# An antibody Fv at the surface of YdgT

## The starting interface

The starting design is an antibody Fv modelled against a largely helical face of the transcription modulator YdgT from Edwardsiella. All structures and binding effects described here are computed rather than measured.

Target sequence: MNVDEFLHKFRKVNNSDSLEKLFDHLNYSLHDERDIINMYRAADHRRAELVSGGRLFDVGCVPKEIWHYVV

Starting design: VH: QVQLVQSGAEVKKPGASVKVSCKASGYIFKYYYINWMRQAPGQGLEWMGWINTSSGGTTYADKFQGRVTFTLDTSISTAYMELSRLRSDDTAVYYCAREKPYAKANRLDKWGQGTLVTVSS VL: DVVMTQSPLSLPVTLGQPASISCRSSQSLVTSNGLTKLHWYLQKPGQSPQLLIYLASVPLWGVPDRFSGSGSGTDFTLKISRVEAEDVGVYYCMQVRQPPFTFGQGTKLEIK

Backbone model:
Amino acid sequence: MNVDEFLHKFRKVNNSDSLEKLFDHLNYSLHDERDIINMYRAADHRRAELVSGGRLFDVGCVPKEIWHYVV
Amino acid sequence: QVQLVQSGAEVKKPGASVKVSCKASGYIFKYYYINWMRQAPGQGLEWMGWINTSSGGTTYADKFQGRVTFTLDTSISTAYMELSRLRSDDTAVYYCAREKPYAKANRLDKWGQGTLVTVSS
Amino acid sequence: DVVMTQSPLSLPVTLGQPASISCRSSQSLVTSNGLTKLHWYLQKPGQSPQLLIYLASVPLWGVPDRFSGSGSGTDFTLKISRVEAEDVGVYYCMQVRQPPFTFGQGTKLEIK
């Protein structure tokens, strides 16, 4: 599963609490290295969208100024 | 924005204790562990342990076991590190950092600004 | 404890030139899932450490693409394709395979 496919899953939830619950569920259930890493990338992307009032960004297109609200 | 803000610098005598605070903001506190590190002047980084912000459960590096205590006040999203029986070689900058638990990465992705603790006779 | 060894400890570099930093662990950092539990941090002068690369090769979101990490098992490399003035500081590798988590000694990158 690639980053875009995980991002689609994360976009089904609309707040940080639900996001972190879904993240924890996926982190428990995934066992493949690439799936785990792509899930982590998608989760960071969705965290950025949620702190931006729910604005959607294409993968690789999150504005640089938003990243300090995530990490 | 995600922030970890630590308490101010401390000067202590050998044998005393120090308690450093770490206040989190900009994220949901219970989803991240707090780790503690230190860095002696001109030296590298040393991991001291972590606290689970949901349960209060702790893990201490063996070197600090028996001298360090991590605690929480979850009502104000704050973690504390207390180091007792201070020695001159405890002089260091002390850092807190958040870690996403159950993330198989164990990444410490945001650090506090550091707290200088000076131990001198 | 897992011992982390960095080289070089001092790295003078000309602006715009590449830089490479090596890190070696005393035991494998690979989990059963194939994850490599190694991270790279930069501590700029007077600042706290900041995460650059996690799991050996994954850049943290917002990290410039000139930074890359590679390696598996016990040998790891951080590369900077073109050094900029803002890259000055001390670079640390950190293992998180098992407690106690341990750091390399640091590599001080400076512009010559």

Residues are numbered sequentially along each chain, not by an antibody scheme. Heavy-chain CDR-H3 reaches target residues from E20 to D44, while CDR-H1 rests on target S16, D17 and E20. Light-chain CDR-L1 meets target H31, E33, I36 and I37. CDR-L2 lies against target Y40 and R41 and shares the target's C-terminal end with the heavy chain. This design is the current lead as the trials begin.

## The loops around target F23, I36 and Y40

Trial 1 combines heavy-chain I28H and K104Y with light-chain L35W. I28 rests on target S16 and D17, K104 hydrogen-bonds to target N27, L30 and Y40, and L35 covers target E33, I36 and I37. Predicted affinity is far below the current lead's. The variant cannot be placed reliably. Larger rings may crowd the area around target I36, but no single replacement can be blamed.

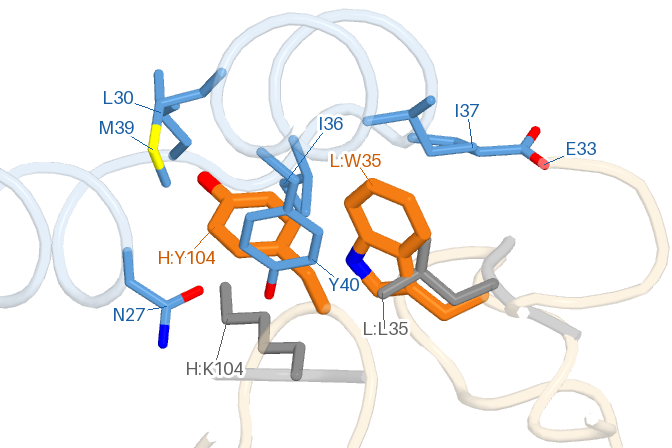
Heavy-chain K104Y and light-chain L35W are overlaid on the earlier pose near target N27, I36 and Y40, with old side chains gray, new ones orange and target residues blue. Only one of the repeated predictions is pictured each time, with dashes for its possible hydrogen bonds; some don't hold up in repeat predictions, and the text doesn't count them.

Trial 2 makes heavy-chain K30H and A103W and light-chain G34H. A103 sits against target F23, while K30 and G34 graze target D17 and E33, respectively. The variant is predicted to be a far worse binder than the current lead. Its pose is uncertain. Tryptophan may be too large for the alanine site, though the histidines could also contribute.

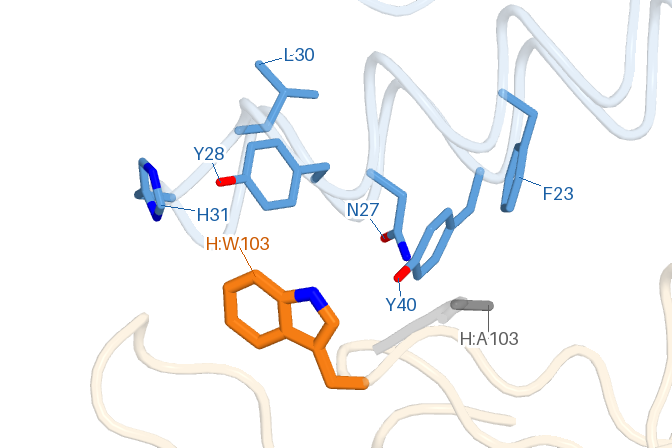
Heavy-chain A103W is overlaid on the earlier pose near target F23, N27 and Y40.

Trial 3 pairs heavy-chain K30T and K104N. K30 only brushes target D17, whereas the K104 side chain hydrogen-bonds to the backbone of target N27 and L30. The Fv carrying both is predicted to underperform the current lead by a wide margin. The pose shifts, N104 merely skims target N27 and Y40, and other contacts with target F23, N27 and H31 disappear. Asparagine is plausibly too short to replace the lysine, although K30T is not tested separately.

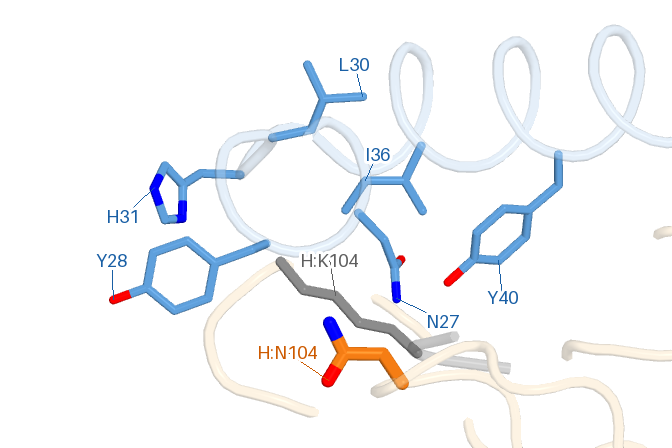
Heavy-chain K104N appears with target N27, L30, I36 and Y40.

Trial 4 makes light-chain Y54T, at a framework position in slight contact with target Y40, R41 and D44. Computed affinity drops sharply, and no dependable pose emerges. Such light contacts do not explain so large a loss, though the ring may support neighboring loops.

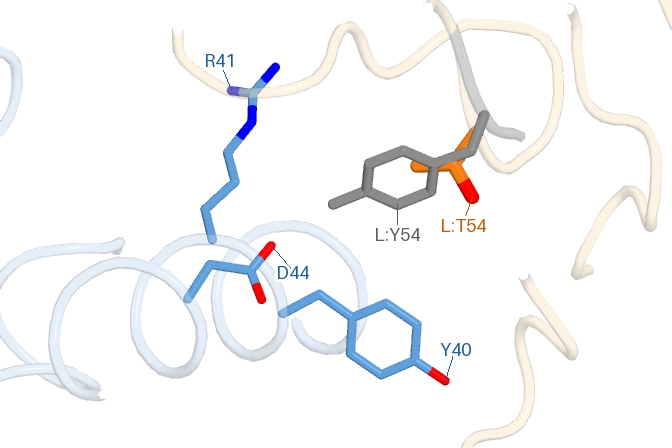
Light-chain Y54T appears with target Y40, R41 and D44.

Trial 5 combines heavy-chain K100R and K110M with light-chain G34R. K100 forms salt bridges with target E20 and D24, while K110 grazes target V71 and G34 grazes target E33. The variant is expected to bind far less well than the current lead. Its placement is unresolved, so contacts cannot show which replacement is responsible.

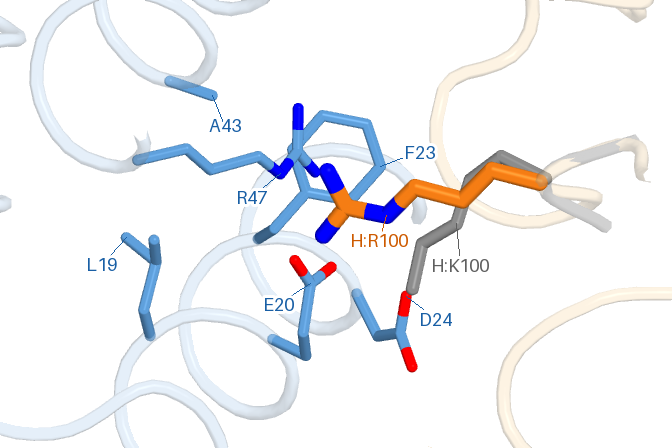
Heavy-chain K100R is overlaid on the earlier pose near target E20, F23, D24 and R47.

Trial 6 tests light-chain L35R, replacing the leucine that covers target E33, I36 and I37. This Fv falls far short of the current lead in predicted binding and has no reliable pose. Although arginine could in principle pair with target E33, the two isoleucines probably favor a compact nonpolar neighbor. That would also fit trial 1.

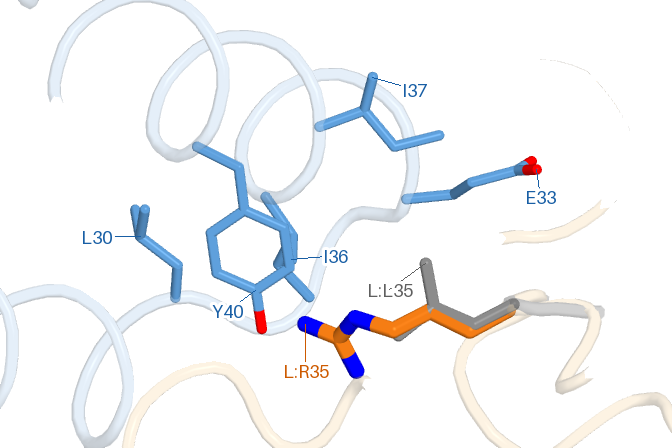
Light-chain L35R is overlaid on the earlier pose near target E33, I36 and I37.

## Target D44 and the C-terminal region

Trial 7 joins heavy-chain Y32L and A105L with light-chain W61I. Y32 skims target E20 and R47, A105 lies on target Y40, and W61 nestles against target A48, V62, W67 and V70. Predicted affinity is far down, and no pose can be trusted. Crowding at target Y40 and loss of the broad tryptophan ring are both plausible causes.

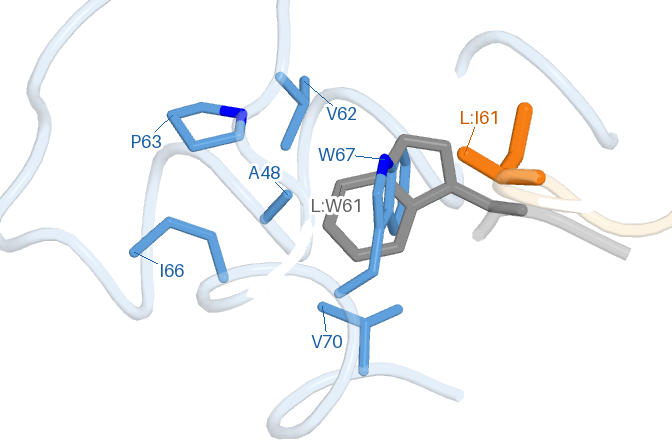
Light-chain W61I appears with target A48, V62, W67 and V70.

Trial 8 makes heavy-chain R107W. The arginine forms a salt bridge with target D44 but also lies near the positive target R47. The variant is predicted to be about as good a binder as the current lead, which stays in place. W107 rests on target Y40, light-chain W61 gains contact with target R41, and heavy-chain A103 leaves target F23. New packing and reduced repulsion may offset the lost salt bridge.

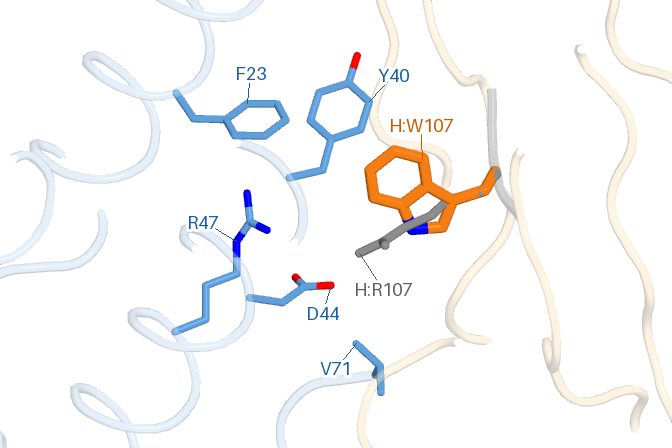
Heavy-chain R107W appears with target Y40, D44 and R47.

## The target H31 loop and the D17–D24 helix

Trial 9 makes light-chain N33Q. The asparagine hydrogen-bonds to the backbone of target H31, shares a backbone-to-backbone bond with target E33, and touches target I36. This Fv is predicted to outperform the current lead and replaces it. Q33 makes only glancing contacts, but heavy-chain V2 and light-chain W61 gain hydrogen bonds to the backbone of target Y69 and R41, respectively. Loosening one contact may let the Fv settle better elsewhere.

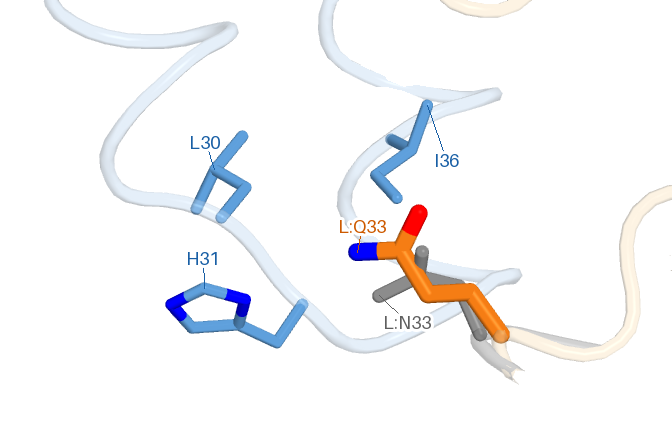
Light-chain N33Q appears with target L30, H31 and I36.

Trial 10 combines heavy-chain K100R and N106Q with light-chain Q33L. K100 pairs with target E20 and D24 and lies against F23, N106 has no stable target contact, and Q33 brushes the target H31 loop. Predicted affinity is up, and all three replacements enter the current lead. R100 keeps the lysine's contacts and adds a hydrogen bond to the backbone of target E20. Light-chain L33 rests on target H31, and W61 gains contact with target D44. Arginine's extra hydrogen-bond donors may suit this acidic patch, but credit cannot be divided. K100R was also present in trial 5, so its companions evidently matter.

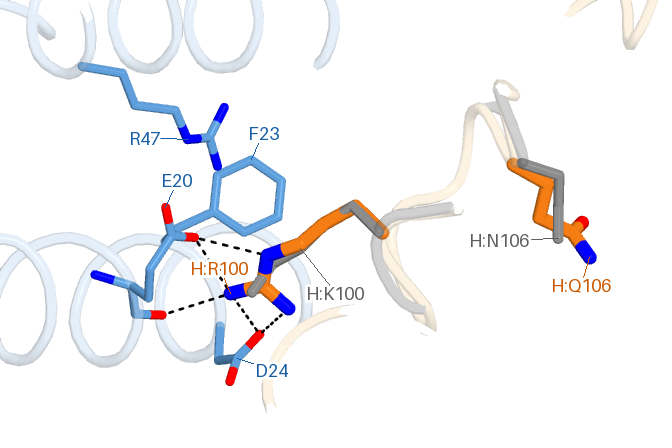
Heavy-chain K100R and N106Q appear with target E20, F23, D24 and R47.

Trial 11 tests heavy-chain Y31K. The tyrosine hydrogen-bonds to target D17 and lies across D17 and E20. The variant is predicted to be a far worse binder than the current lead. K31 forms a salt bridge with target D17 but loses the packing. An ion pair that competes with water probably cannot replace the ring's broad contact, even on an acidic surface.

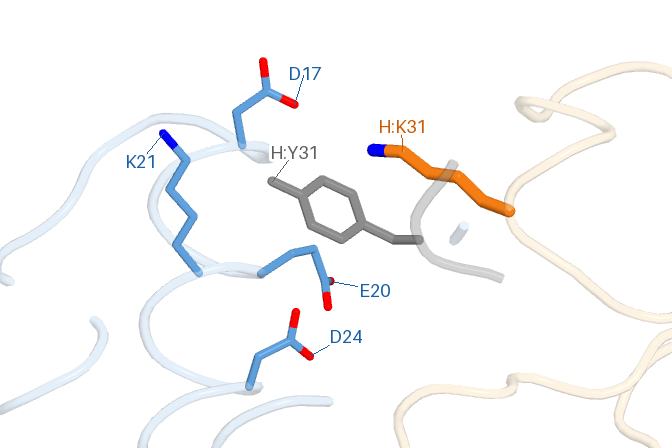
Heavy-chain Y31K appears with target D17, E20, K21 and D24.

Trial 12 pairs heavy-chain A103S with light-chain P99L. A103 touches target F23, and P99 has no persistent target contact. This Fv roughly matches the current lead in predicted binding and is not carried forward. S103 still meets target F23, and L99 remains uninvolved. Serine is probably small enough to stand in for alanine.

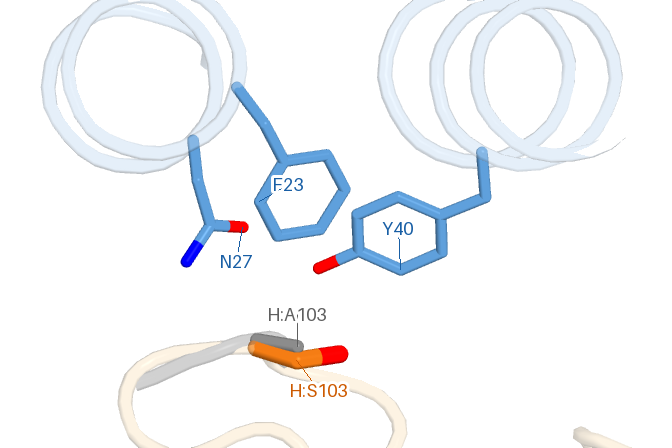
Heavy-chain A103S appears with target F23, N27 and Y40.

## CDR-H1, CDR-H3 and the CDR-L2 region

Trial 13 makes heavy-chain Y33D and E99S, at two positions without steady target contact. Computed affinity rises, and the pair joins the current lead. Neither new residue engages the target, and heavy-chain V2 loses its backbone bond to target Y69. The contacts do not explain the gain, which may reflect how the loops are supported from within the Fv.

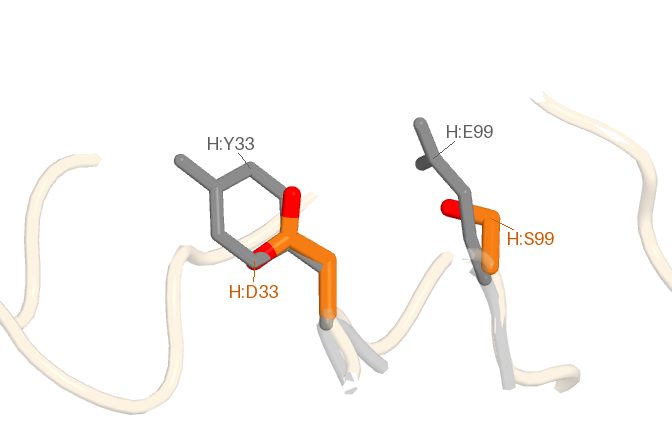
Heavy-chain Y33D and E99S have no target residue close enough to be drawn.

Trial 14 tests light-chain W61Y. The tryptophan now hydrogen-bonds to the backbone of target R41 and contacts target R41, D44, V59, G60 and W67. The variant is predicted to be a worse binder than the current lead. Y61 touches only target D44 and V62 and lacks the hydrogen bond. A single ring probably cannot span the site as tryptophan's fused rings do.

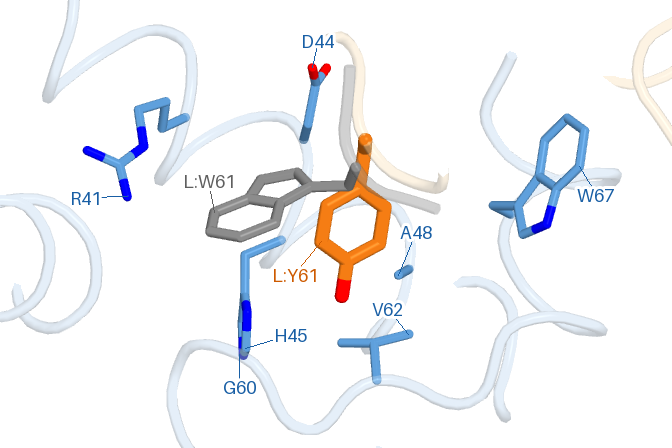
Light-chain W61Y appears with target R41, D44, V62 and W67.

Trial 15 pairs heavy-chain Y32R and R107I. Y32 grazes target E20 and R47, and R107 pairs with target D44. This Fv trails the current lead badly in modelled binding. R32 brings positive charge near target R47, and I107 trades the salt bridge for contact with target Y40. Heavy-chain R100 gains a salt bridge to target D44 but loses its backbone bond and packing at E20. Because trial 8 tolerates losing R107, repulsion from R32 is a reasonable suspect, though isoleucine may also be a poorer substitute than tryptophan.

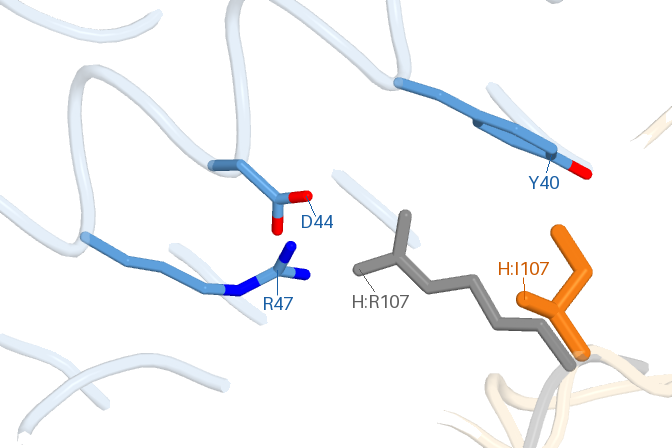
Heavy-chain R107I appears with target Y40, D44 and R47.

Trial 16 makes light-chain Y54D, at the tyrosine that skims target Y40, R41 and D44. Predicted affinity falls steeply, and D54 holds no lasting target contact. A negative charge near target D44 could hurt, but neutral threonine also fares badly in trial 4. Loss of the ring is the likelier shared cause.

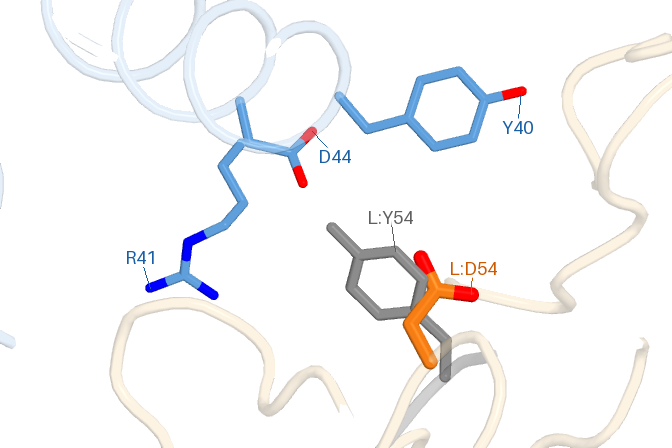
Light-chain Y54D appears with target Y40, R41 and D44.

Trial 17 combines heavy-chain K30T and A103T with light-chain L60A. K30 grazes target D17, A103 now only brushes target N27 and Y40, and L60 rests on target V71. The variant is expected to bind far worse than the current lead. T103 reaches target F23, but T30 and A60 make no stable contact, and CDR-H1 loses packing on target S16 and D17. Losses at both the helix and the target's C terminus may contribute.

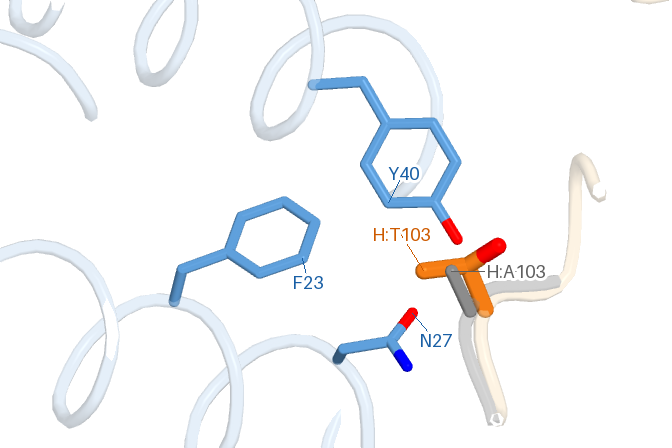
Heavy-chain A103T appears with target F23, N27 and Y40.

Trial 18 joins heavy-chain Y31H and A103V with light-chain W61L. Y31 engages target D17 and E20, A103 skims target N27 and Y40, and W61 spans the site between target R41 and W67. This Fv is predicted to underperform the current lead greatly. Heavy-chain H31 keeps most of the tyrosine's contacts but loses the bond to the target D17 backbone, and V103 has no steady partner. L61 touches target D44, V62, W67 and V70 but cannot make tryptophan's hydrogen bond. Trial 14 suggests that removing W61 contributes, although its share is unknown.

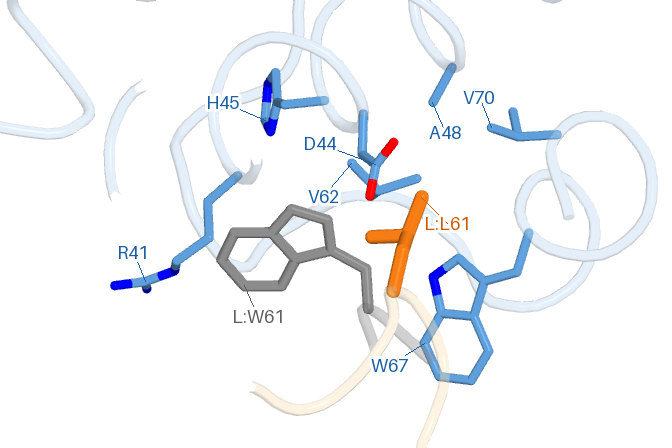
Light-chain W61L appears with target R41, D44, V62, W67 and V70.

## The whole interface

The best design is the lead from trial 13, which is predicted to bind far better than the start and has a confidently modelled interface. It carries heavy-chain Y33D, E99S, K100R and N106Q, together with light-chain N33L, reached by way of glutamine.

Final design: VH: QVQLVQSGAEVKKPGASVKVSCKASGYIFKYYDINWMRQAPGQGLEWMGWINTSSGGTTYADKFQGRVTFTLDTSISTAYMELSRLRSDDTAVYYCARSRPYAKAQRLDKWGQGTLVTVSS VL: DVVMTQSPLSLPVTLGQPASISCRSSQSLVTSLGLTKLHWYLQKPGQSPQLLIYLASVPLWGVPDRFSGSGSGTDFTLKISRVEAEDVGVYYCMQVRQPPFTFGQGTKLEIK

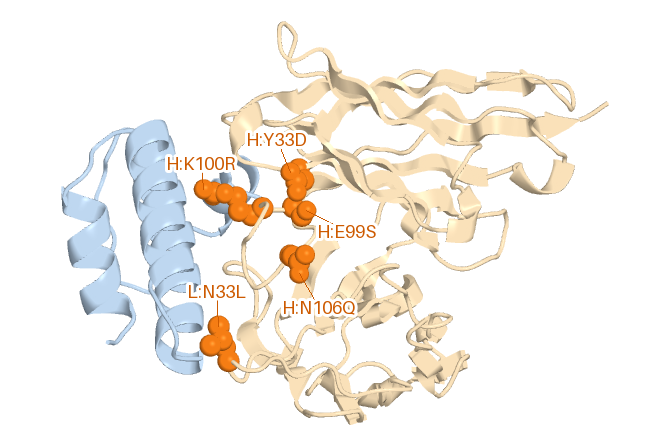
The final complex has the target in pale blue, the binder in pale orange and the side chains that differ from the start as orange spheres.

Along the target's acidic D17–D24 helix, the predictions favor packing combined with hydrogen bonding. That means tyrosine at heavy-chain 31 and a long positive side chain, arginine in the best design, at heavy-chain 100. They also favor a small residue at heavy-chain 103 and, on evidence from combined replacements, a lysine at heavy-chain 104 that reaches the target backbone. Heavy-chain 107 accepts either arginine paired with target D44 or tryptophan against target Y40.

In the light chain, the predictions favor tryptophan at 61, tyrosine at 54 despite its slight contacts, and leucine at 35 beside target I36. The best design also has light-chain leucines at 33 and 60, against target H31 and V71. The predictions argue against shrinking light-chain W61 or Y54, and against exchanging heavy-chain Y31 or light-chain L35 for a positive residue simply because a target acid is nearby. More tentatively, they disfavor bulk at heavy-chain 103 and 105 and added positive charge at heavy-chain 32, near target R47.